# Side-chain substitutions in a nanobody against a YugN-like protein

The target is a YugN-like family protein from Bacillales.

Target sequence: MKIENTGFENERVELSRLTDIMEDLGFDLAGQWDYERVTFDRKFETKEGTFYLRLQGYAVEGDIGGSHAIINLMTPLLGKHYYPHGVEYGEGETFPSNIVSTSTSLLKQAKERMDSIK

Starting nanobody (the binder), numbered sequentially like the target: QVQLQESGGGLVQAGGSLRLSCAASGITISNRNMAWYRQTPGKQRERIAIILNDGLISYVDSVKGRFTISRDDAKNTMYLQMNSLIPEDTAVYYCNLFEITDYDMEHFWGRGTQVTVSS

Modelled complex:
Amino acid sequence: MKIENTGFENERVELSRLTDIMEDLGFDLAGQWDYERVTFDRKFETKEGTFYLRLQGYAVEGDIGGSHAIINLMTPLLGKHYYPHGVEYGEGETFPSNIVSTSTSLLKQAKERMDSIK
Amino acid sequence: QVQLQESGGGLVQAGGSLRLSCAASGITISNRNMAWYRQTPGKQRERIAIILNDGLISYVDSVKGRFTISRDDAKNTMYLQMNSLIPEDTAVYYCNLFEITDYDMEHFWGRGTQVTVSS
Repeated sequence: MKIENTGFENERVELSRLTDIMEDLGFDLAGQWDYERVTFDRKFETKEGTFYLRLQGYAVEGDIGGSHAIINLMTPLLGKHYYPHGVEYGEGETFPSNIVSTSTSLLKQAKERMDSIK
Repeated sequence: QVQLQESGGGLVQAGGSLRLSCAASGITISNRNMAWYRQTPGKQRERIAIILNDGLISYVDSVKGRFTISRDDAKNTMYLQMNSLIPEDTAVYYCNLFEITDYDMEHFWGRGTQVTVSS
């Protein structure tokens, strides 16, 4: 599920500042498997299932392994974990309303913090 | 189907110049995200120059001021002008085009062209 109208799409932010903001909001930096992409995941464990709020970005200046990088942010995603296959972020998934509202609130807080450091 | 073909590599003496070309087919390169990468044996592939769909151009510090990325939309071709070459520039150079979707980032790669800079 895409989370649209968050103001993240195509925002550009320095990687170290982005990492600080996202980690303070309980996101984990997923393992880096290339020098050009970054992924932040926020896990929700509930009796209805396990869900992930995902924010991705790609480096437009520098690289992820260097001294600093400028990251272009992508549209945030909400996904459901399906054992044993993994997390499904695609169209057609349904989510508990409290997960959607919490995800929207976290993204709003992240966006406000990014705007305050500009 | 998208195909990228590099050319212009070869052997050059230190201080010399080369111009690499990347001809694209199966896609129009205007307003696309593209980059040049290089790889030396035993090291990971390094992105050295990028040109974005909005015209932003960026270089890594090791090539800044010596290398120039450009493209000719009429010829559907991207270029890398390499000046003041040093032995450390010896590598296989790759053309890259990448697209950003809502869900993923997709790369298209050329086969690479060897550049060898002799001392």

Every structure and every effect on binding described here is predicted by computation, not measured.

## 1. Positions 102 and 105

In the binder's CDR3, Asp102 goes to His and Met105 to Val. The design ranks about level with the starting nanobody, which remains the incumbent.

Asp102 forms a salt bridge with the target's Lys2 but lies near the like-charged Glu9. His gives up the bridge, still rests against Lys2, and hydrogen-bonds to the target's Thr75. Val105 keeps methionine's contact with the target's Tyr58 while trading Arg37 for Met74. The two substitutions may each be neutral, or may cancel.

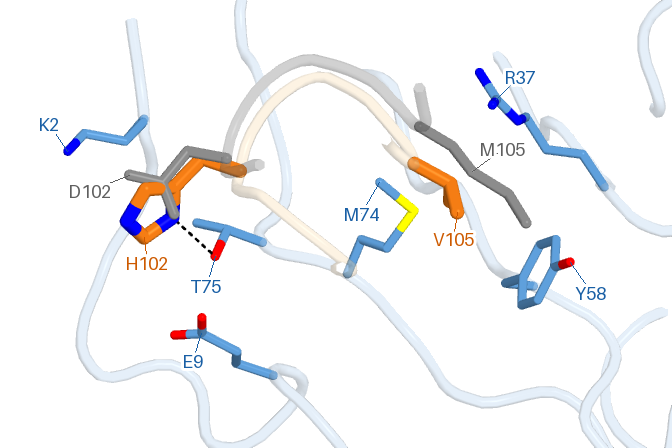
Asp102 to His and Met105 to Val, with old side chains gray, new ones orange, and target residues including Lys2, Tyr58 and Thr75 blue. The close-ups each come from a single predicted structure, whose polar contacts are dashed; the text goes by what most predictions agree on, which may be fewer bonds.

## 2. Position 58

Ser58 to Lys, in CDR2, brings a large predicted loss.

The serine lies against Glu61 on a target strand, so a positive charge might seem a natural partner. Yet the design has no reliable bound pose. Lysine may be too long for this spot: a neighboring opposite charge helps only if the geometry allows pairing.

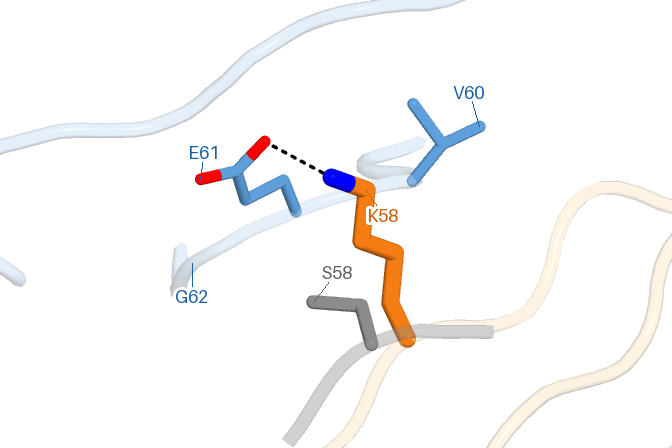
Ser58 to Lys beside the target's Val60, Glu61 and Gly62.

## 3. Position 102

With Asp102 to Met, the nanobody is a far poorer predicted binder.

Methionine cannot make the salt bridge to the target's Lys2, and the complex becomes too uncertain to interpret. Since His also lacked that bridge in design 1, charge is unlikely to be the whole explanation. This site among the target's loops may need a polar side chain.

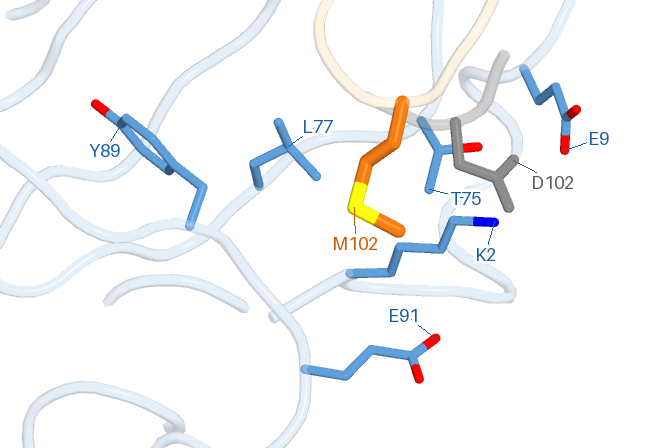
Asp102 to Met, with target residues including Lys2, Glu9 and Thr75.

## 4. Positions 98 and 103

Two CDR3 aromatics change, Phe98 to Ile and Tyr103 to Trp, and the design ranks worse.

In the incumbent, Phe98 meets the target's Tyr58, and Tyr103 lies against its Lys2 and Leu77. Ile removes one ring and Trp enlarges the other. Either could spoil the fit, but no dependable pose emerges and their effects cannot be separated.

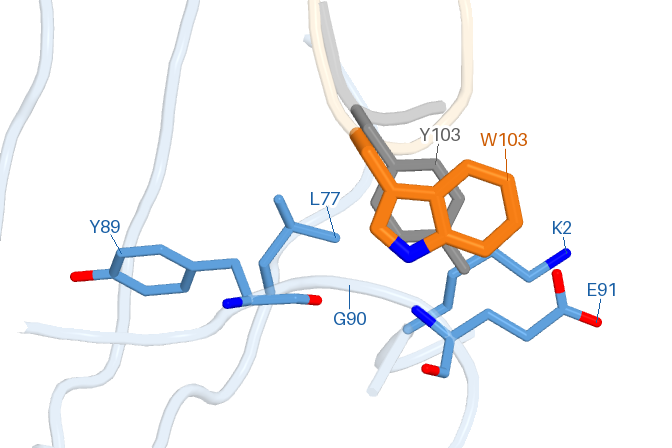
Tyr103 to Trp near the target's Lys2, Leu77 and Tyr89.

## 5. Position 105

Met105 to Ile yields a predicted gain and becomes the incumbent.

Ile retains methionine's contacts with the target's Arg37 and Tyr58 and adds Met74, covering a patch that Val only partly reached in design 1. A branched, less flexible hydrophobic side chain plausibly fills this space better. Elsewhere, the binder's Arg47 and Asp102 gain hydrogen bonds to the target's Tyr58 and Thr75, respectively, while its Leu56 slips away from Val60.

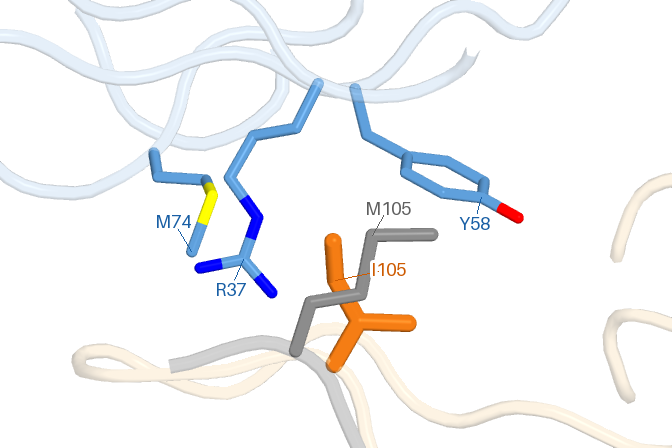
Met105 to Ile among the target's Arg37, Tyr58 and Met74.

## 6. Position 54

Changing CDR2's Asp54 to Ser makes the design rank far worse.

The aspartate forms a salt bridge with the target's Arg12, whereas the short, neutral serine holds no lasting contact. The binder's Ser58 also leaves the target's Glu61, and its Asp102 leaves Thr75. The charge pair therefore seems to help seat the whole nanobody.

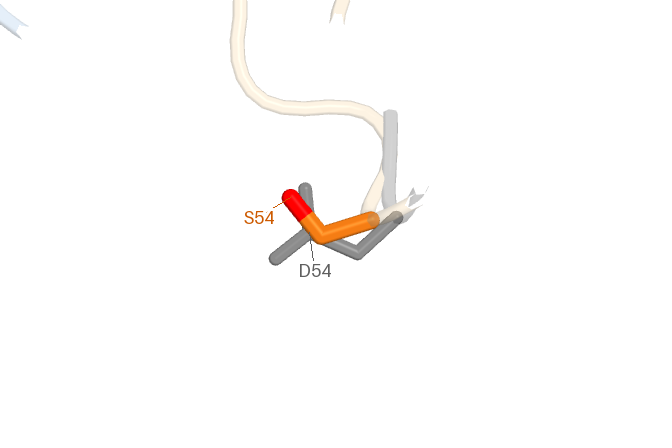
Asp54 to Ser, with the old binder overlaid on the new pose and no target residue near enough to draw.

## 7. Position 98

A large predicted loss follows from Phe98 to Asn.

A small polar amide replaces the ring that lies against the target's Tyr58, and the binder can no longer be placed with confidence. This substitution stands alone, so it is direct evidence for the position's importance, probably as nonpolar cover for the tyrosine.

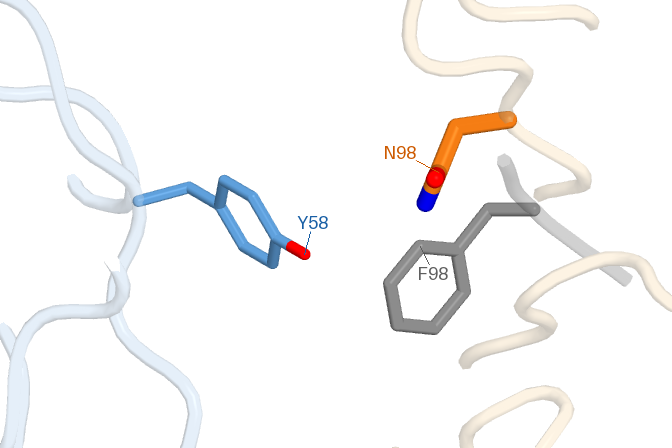
Phe98 to Asn beside the target's Tyr58.

## 8. Positions 53 and 104

Asn53 to Arg in CDR2, together with Asp104 to Trp in CDR3, gives a poorer predicted binder.

Asn53 only grazes the target's Arg12, and its replacement finds no stable partner. Asp104 has a salt bridge to the target's Arg37, which Trp exchanges for a glancing touch on Met74. The missing bridge is a plausible cause, although introducing a positive charge near Arg12 could also contribute.

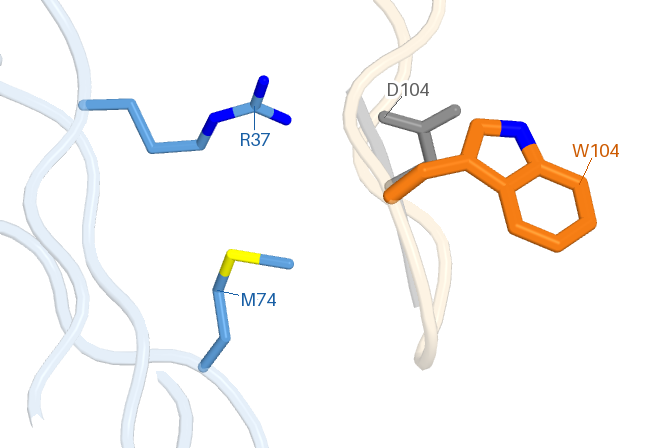
Asp104 to Trp with the target's Arg37 and Met74.

## 9. Positions 58 and 103

This design combines Ser58 to Val with Tyr103 to Met, and it ranks far worse.

Val puts a nonpolar branch beside the target's charged Glu61, while Met removes the ring lying against its Lys2 and Leu77. Both are possible liabilities, and with no trustworthy pose neither can be singled out.

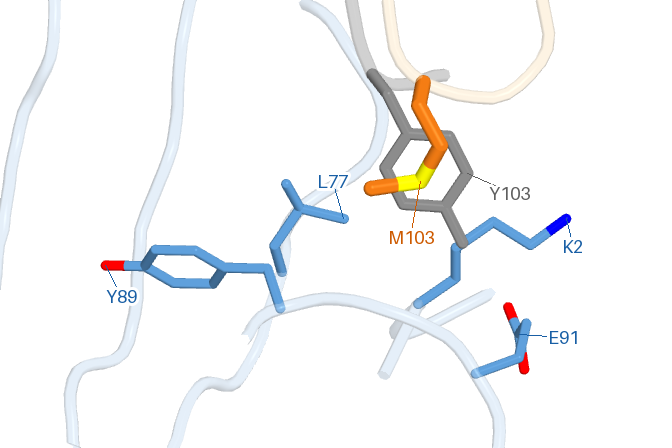
Tyr103 to Met, overlaid on the earlier design's pose, with the target's Lys2, Leu77, Tyr89 and Glu91.

## 10. Positions 54 and 102

Asp54 to Thr and Asp102 to Asn together produce a large predicted loss.

The pair removes the charges that engage the target's Arg12 and Lys2, and the binding mode is left unresolved. Design 6 suggests that neutralizing position 54 could suffice, so we learn little about Asn102 itself.

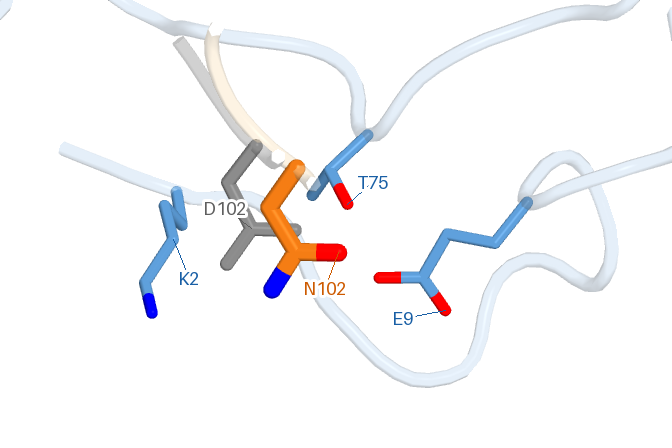
Asp102 to Asn near the target's Lys2, Glu9 and Thr75.

## 11. Position 58

Ser58 to Asn makes a better predicted binder, and the design takes over as incumbent.

Asn keeps the contact with the target's Glu61 and adds a hydrogen bond to the backbone of Val60. Its amide seems to have the right reach for that strand, which the lysine of design 2 may overshoot. The binder's Tyr103 also gains a backbone hydrogen bond to the target's Gln56 and contact with Tyr89. The two hydrogen bonds acquired in design 5 disappear, so they seem dispensable.

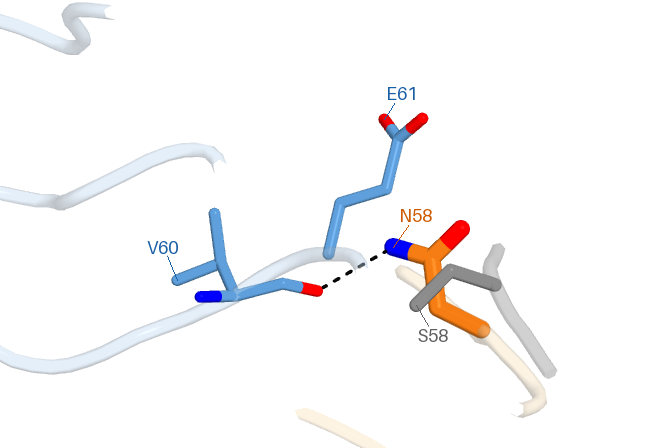
Ser58 to Asn alongside the target's Val60 and Glu61.

## 12. Positions 58 and 98

With Asn58 to Lys and Phe98 to Tyr, the design ranks far worse.

Lys replaces the amide that bonds to the target's Val60 backbone, and Tyr adds a hydroxyl to the ring facing the target's Tyr58. No convincing pose results. Lysine alone had a similar effect in design 2, so the tolerance for Tyr98 remains unknown.

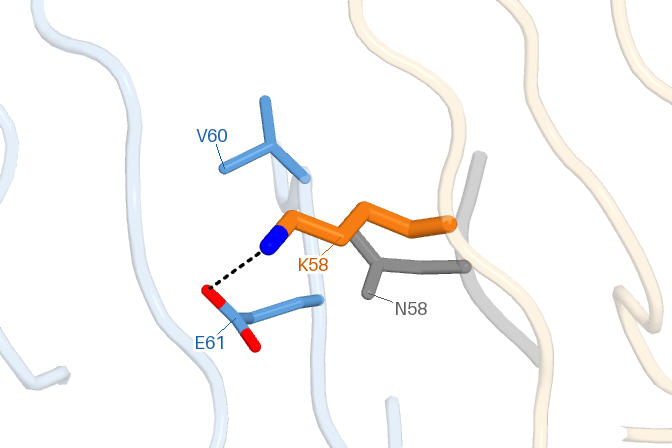
Asn58 to Lys next to the target's Val60 and Glu61.

## 13. Positions 56 and 100

Leu56 to Glu in CDR2 and Ile100 to Val in CDR3 deliver a predicted gain. Both carry forward in the new incumbent.

Leu56 merely brushes the target's Arg12 and Val60. Glu forms a salt bridge with Arg12, while the binder's Asp54 loses its own, so the arginine changes partners. The smaller Val100 preserves contact with the target's Tyr58 and Met74. A better-placed charge pair is an attractive explanation, but neither substitution is tested alone.

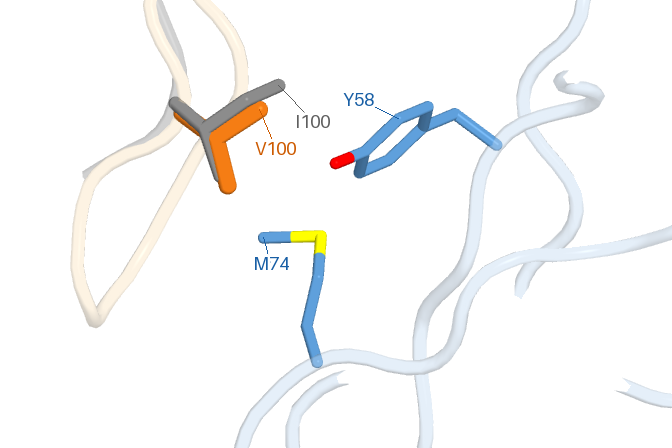
Ile100 to Val against the target's Tyr58 and Met74.

## 14. Position 107

CDR3's His107 to Val results in a poorer predicted binder.

His lies against Tyr35 in a target loop, whereas Val contacts Glu36 instead. Exchanging ring-to-ring packing for a nonpolar group beside an acid is probably unfavorable. The binder's Tyr103 also loses its backbone hydrogen bond to the target's Gln56, and new bonds from binder residues Arg47 and Asn96 apparently fail to compensate.

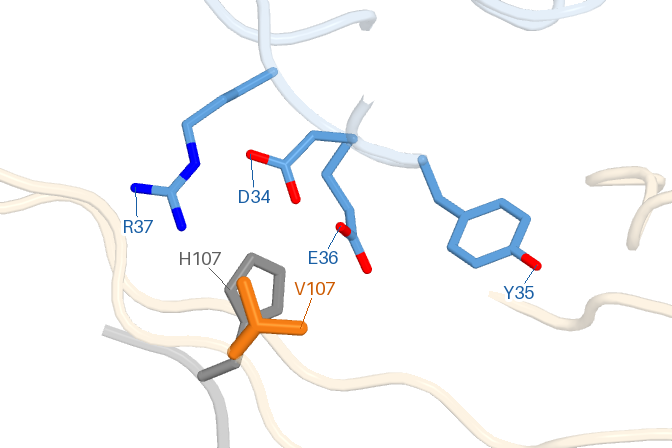
Histidine 107 changed to Val beside the target's Asp34, Tyr35, Glu36 and Arg37.

## 15. Position 105

Ile105 to Gly ranks far worse than the incumbent.

Ile packs against the target's Arg37, Tyr58 and Met74, and its backbone hydrogen-bonds to Arg37. Glycine could in principle keep that bond, but it has no side chain to fill the space and may loosen CDR3. The prediction settles on no credible complex.

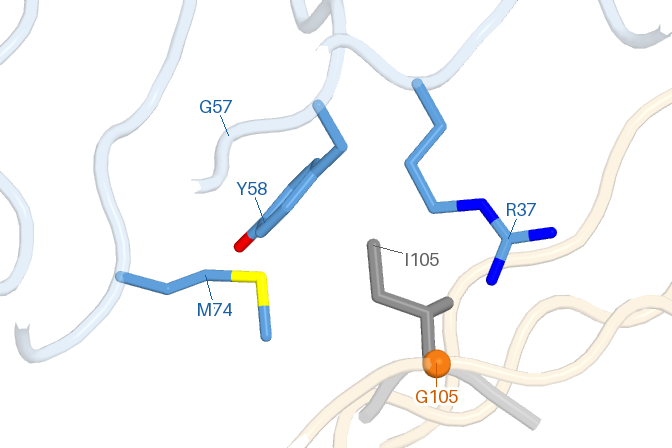
Ile105 to Gly, with the target's Arg37, Tyr58 and Met74.

## 16. Position 105

Substituting Ile105 to Arg causes a large predicted loss.

Again the pose is uncertain. Arginine supplies bulk, but would bring a positive charge to a largely hydrophobic patch bordered by the target's own Arg37. Together, Met, Val, Ile, Gly and Arg suggest that this position needs a medium-sized nonpolar side chain.

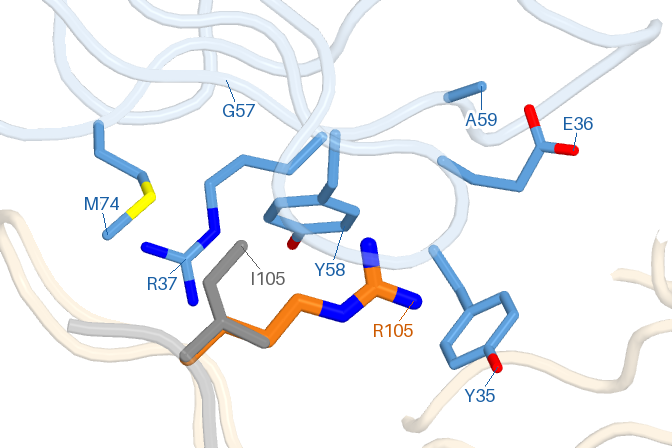
Ile105 to Arg, overlaid on the earlier design's pose, with target residues including Arg37, Tyr58 and Met74.

## 17. Position 101

Thr101 to Ser, in CDR3, leaves predicted binding essentially unchanged, and the incumbent stays.

Both residues make only marginal contact with the target's Met74. Removing a methyl group that contributes so little to the interface would be expected to have little effect.

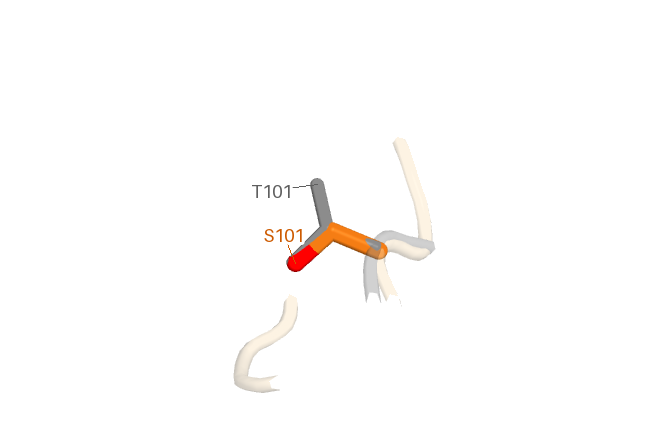
Thr101 to Ser, with no target residue close enough to show.

## 18. Position 100

Val100 to Trp gives a far poorer predicted binder.

Trp keeps the contacts with the target's Tyr58 and Met74 and reaches Asn72 as well. However, the binder's framework residues Tyr37 and Trp109 leave the target's Tyr35, although Gln44 meets it instead, and the binder's Tyr103 loses its bond to Gln56. The bulky ring probably shifts the nanobody, buying local contact at the expense of the wider fit.

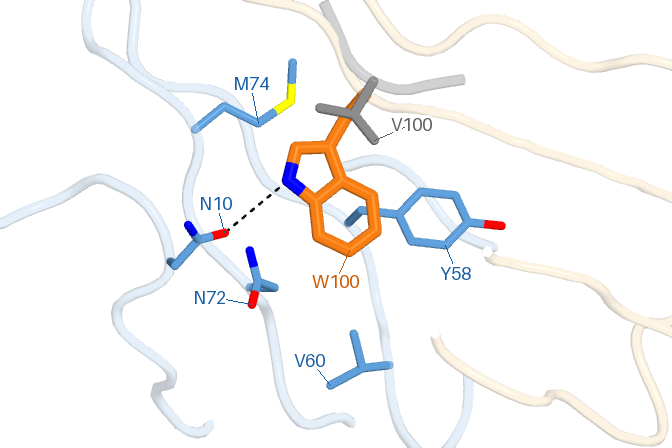
Val100 to Trp among target residues including Tyr58, Asn72 and Met74.

## What the predictions favor

The best design overall is design 13, which ranks far better than the starting nanobody and has a confidently predicted interface. It carries Leu56 to Glu, Ser58 to Asn, Ile100 to Val and Met105 to Ile.

Final sequence: QVQLQESGGGLVQAGGSLRLSCAASGITISNRNMAWYRQTPGKQRERIAIILNDGEINYVDSVKGRFTISRDDAKNTMYLQMNSLIPEDTAVYYCNLFEVTDYDIEHFWGRGTQVTVSS

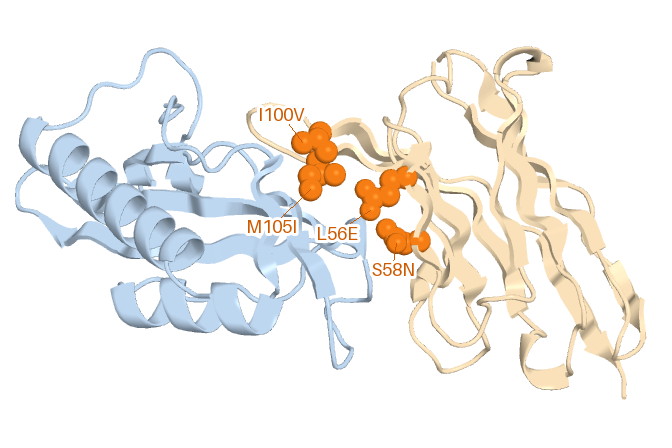
The final complex, with the target pale blue, the binder pale orange, and side chains that differ from the start as orange spheres.

The predictions favor well-fitted hydrophobic cover around the target's Tyr58 and Met74: Phe at binder position 98, Val or Ile at 100, and Ile at 105. Around that center, they favor acids facing the target's basic residues, with Glu56 (earlier Asp54) meeting Arg12, Asp102 meeting Lys2 and Asp104 meeting Arg37. His may also serve at 102, though it is tested only alongside another substitution, as is the replacement of Asp104.

The binder's Asn58 suits the target's Val60 backbone, and its framework Arg47 bonds to the backbone nearby. Rings appear useful at 107, against the target's Tyr35, and, less certainly, at 103, against Lys2, Leu77 and Tyr89.

The predictions argue against leaving the target's Arg12 without an acidic partner. On the binder, they disfavor Lys at 58, Asn at 98, Trp at 100, Met at 102, Gly or Arg at 105, and Val at 107.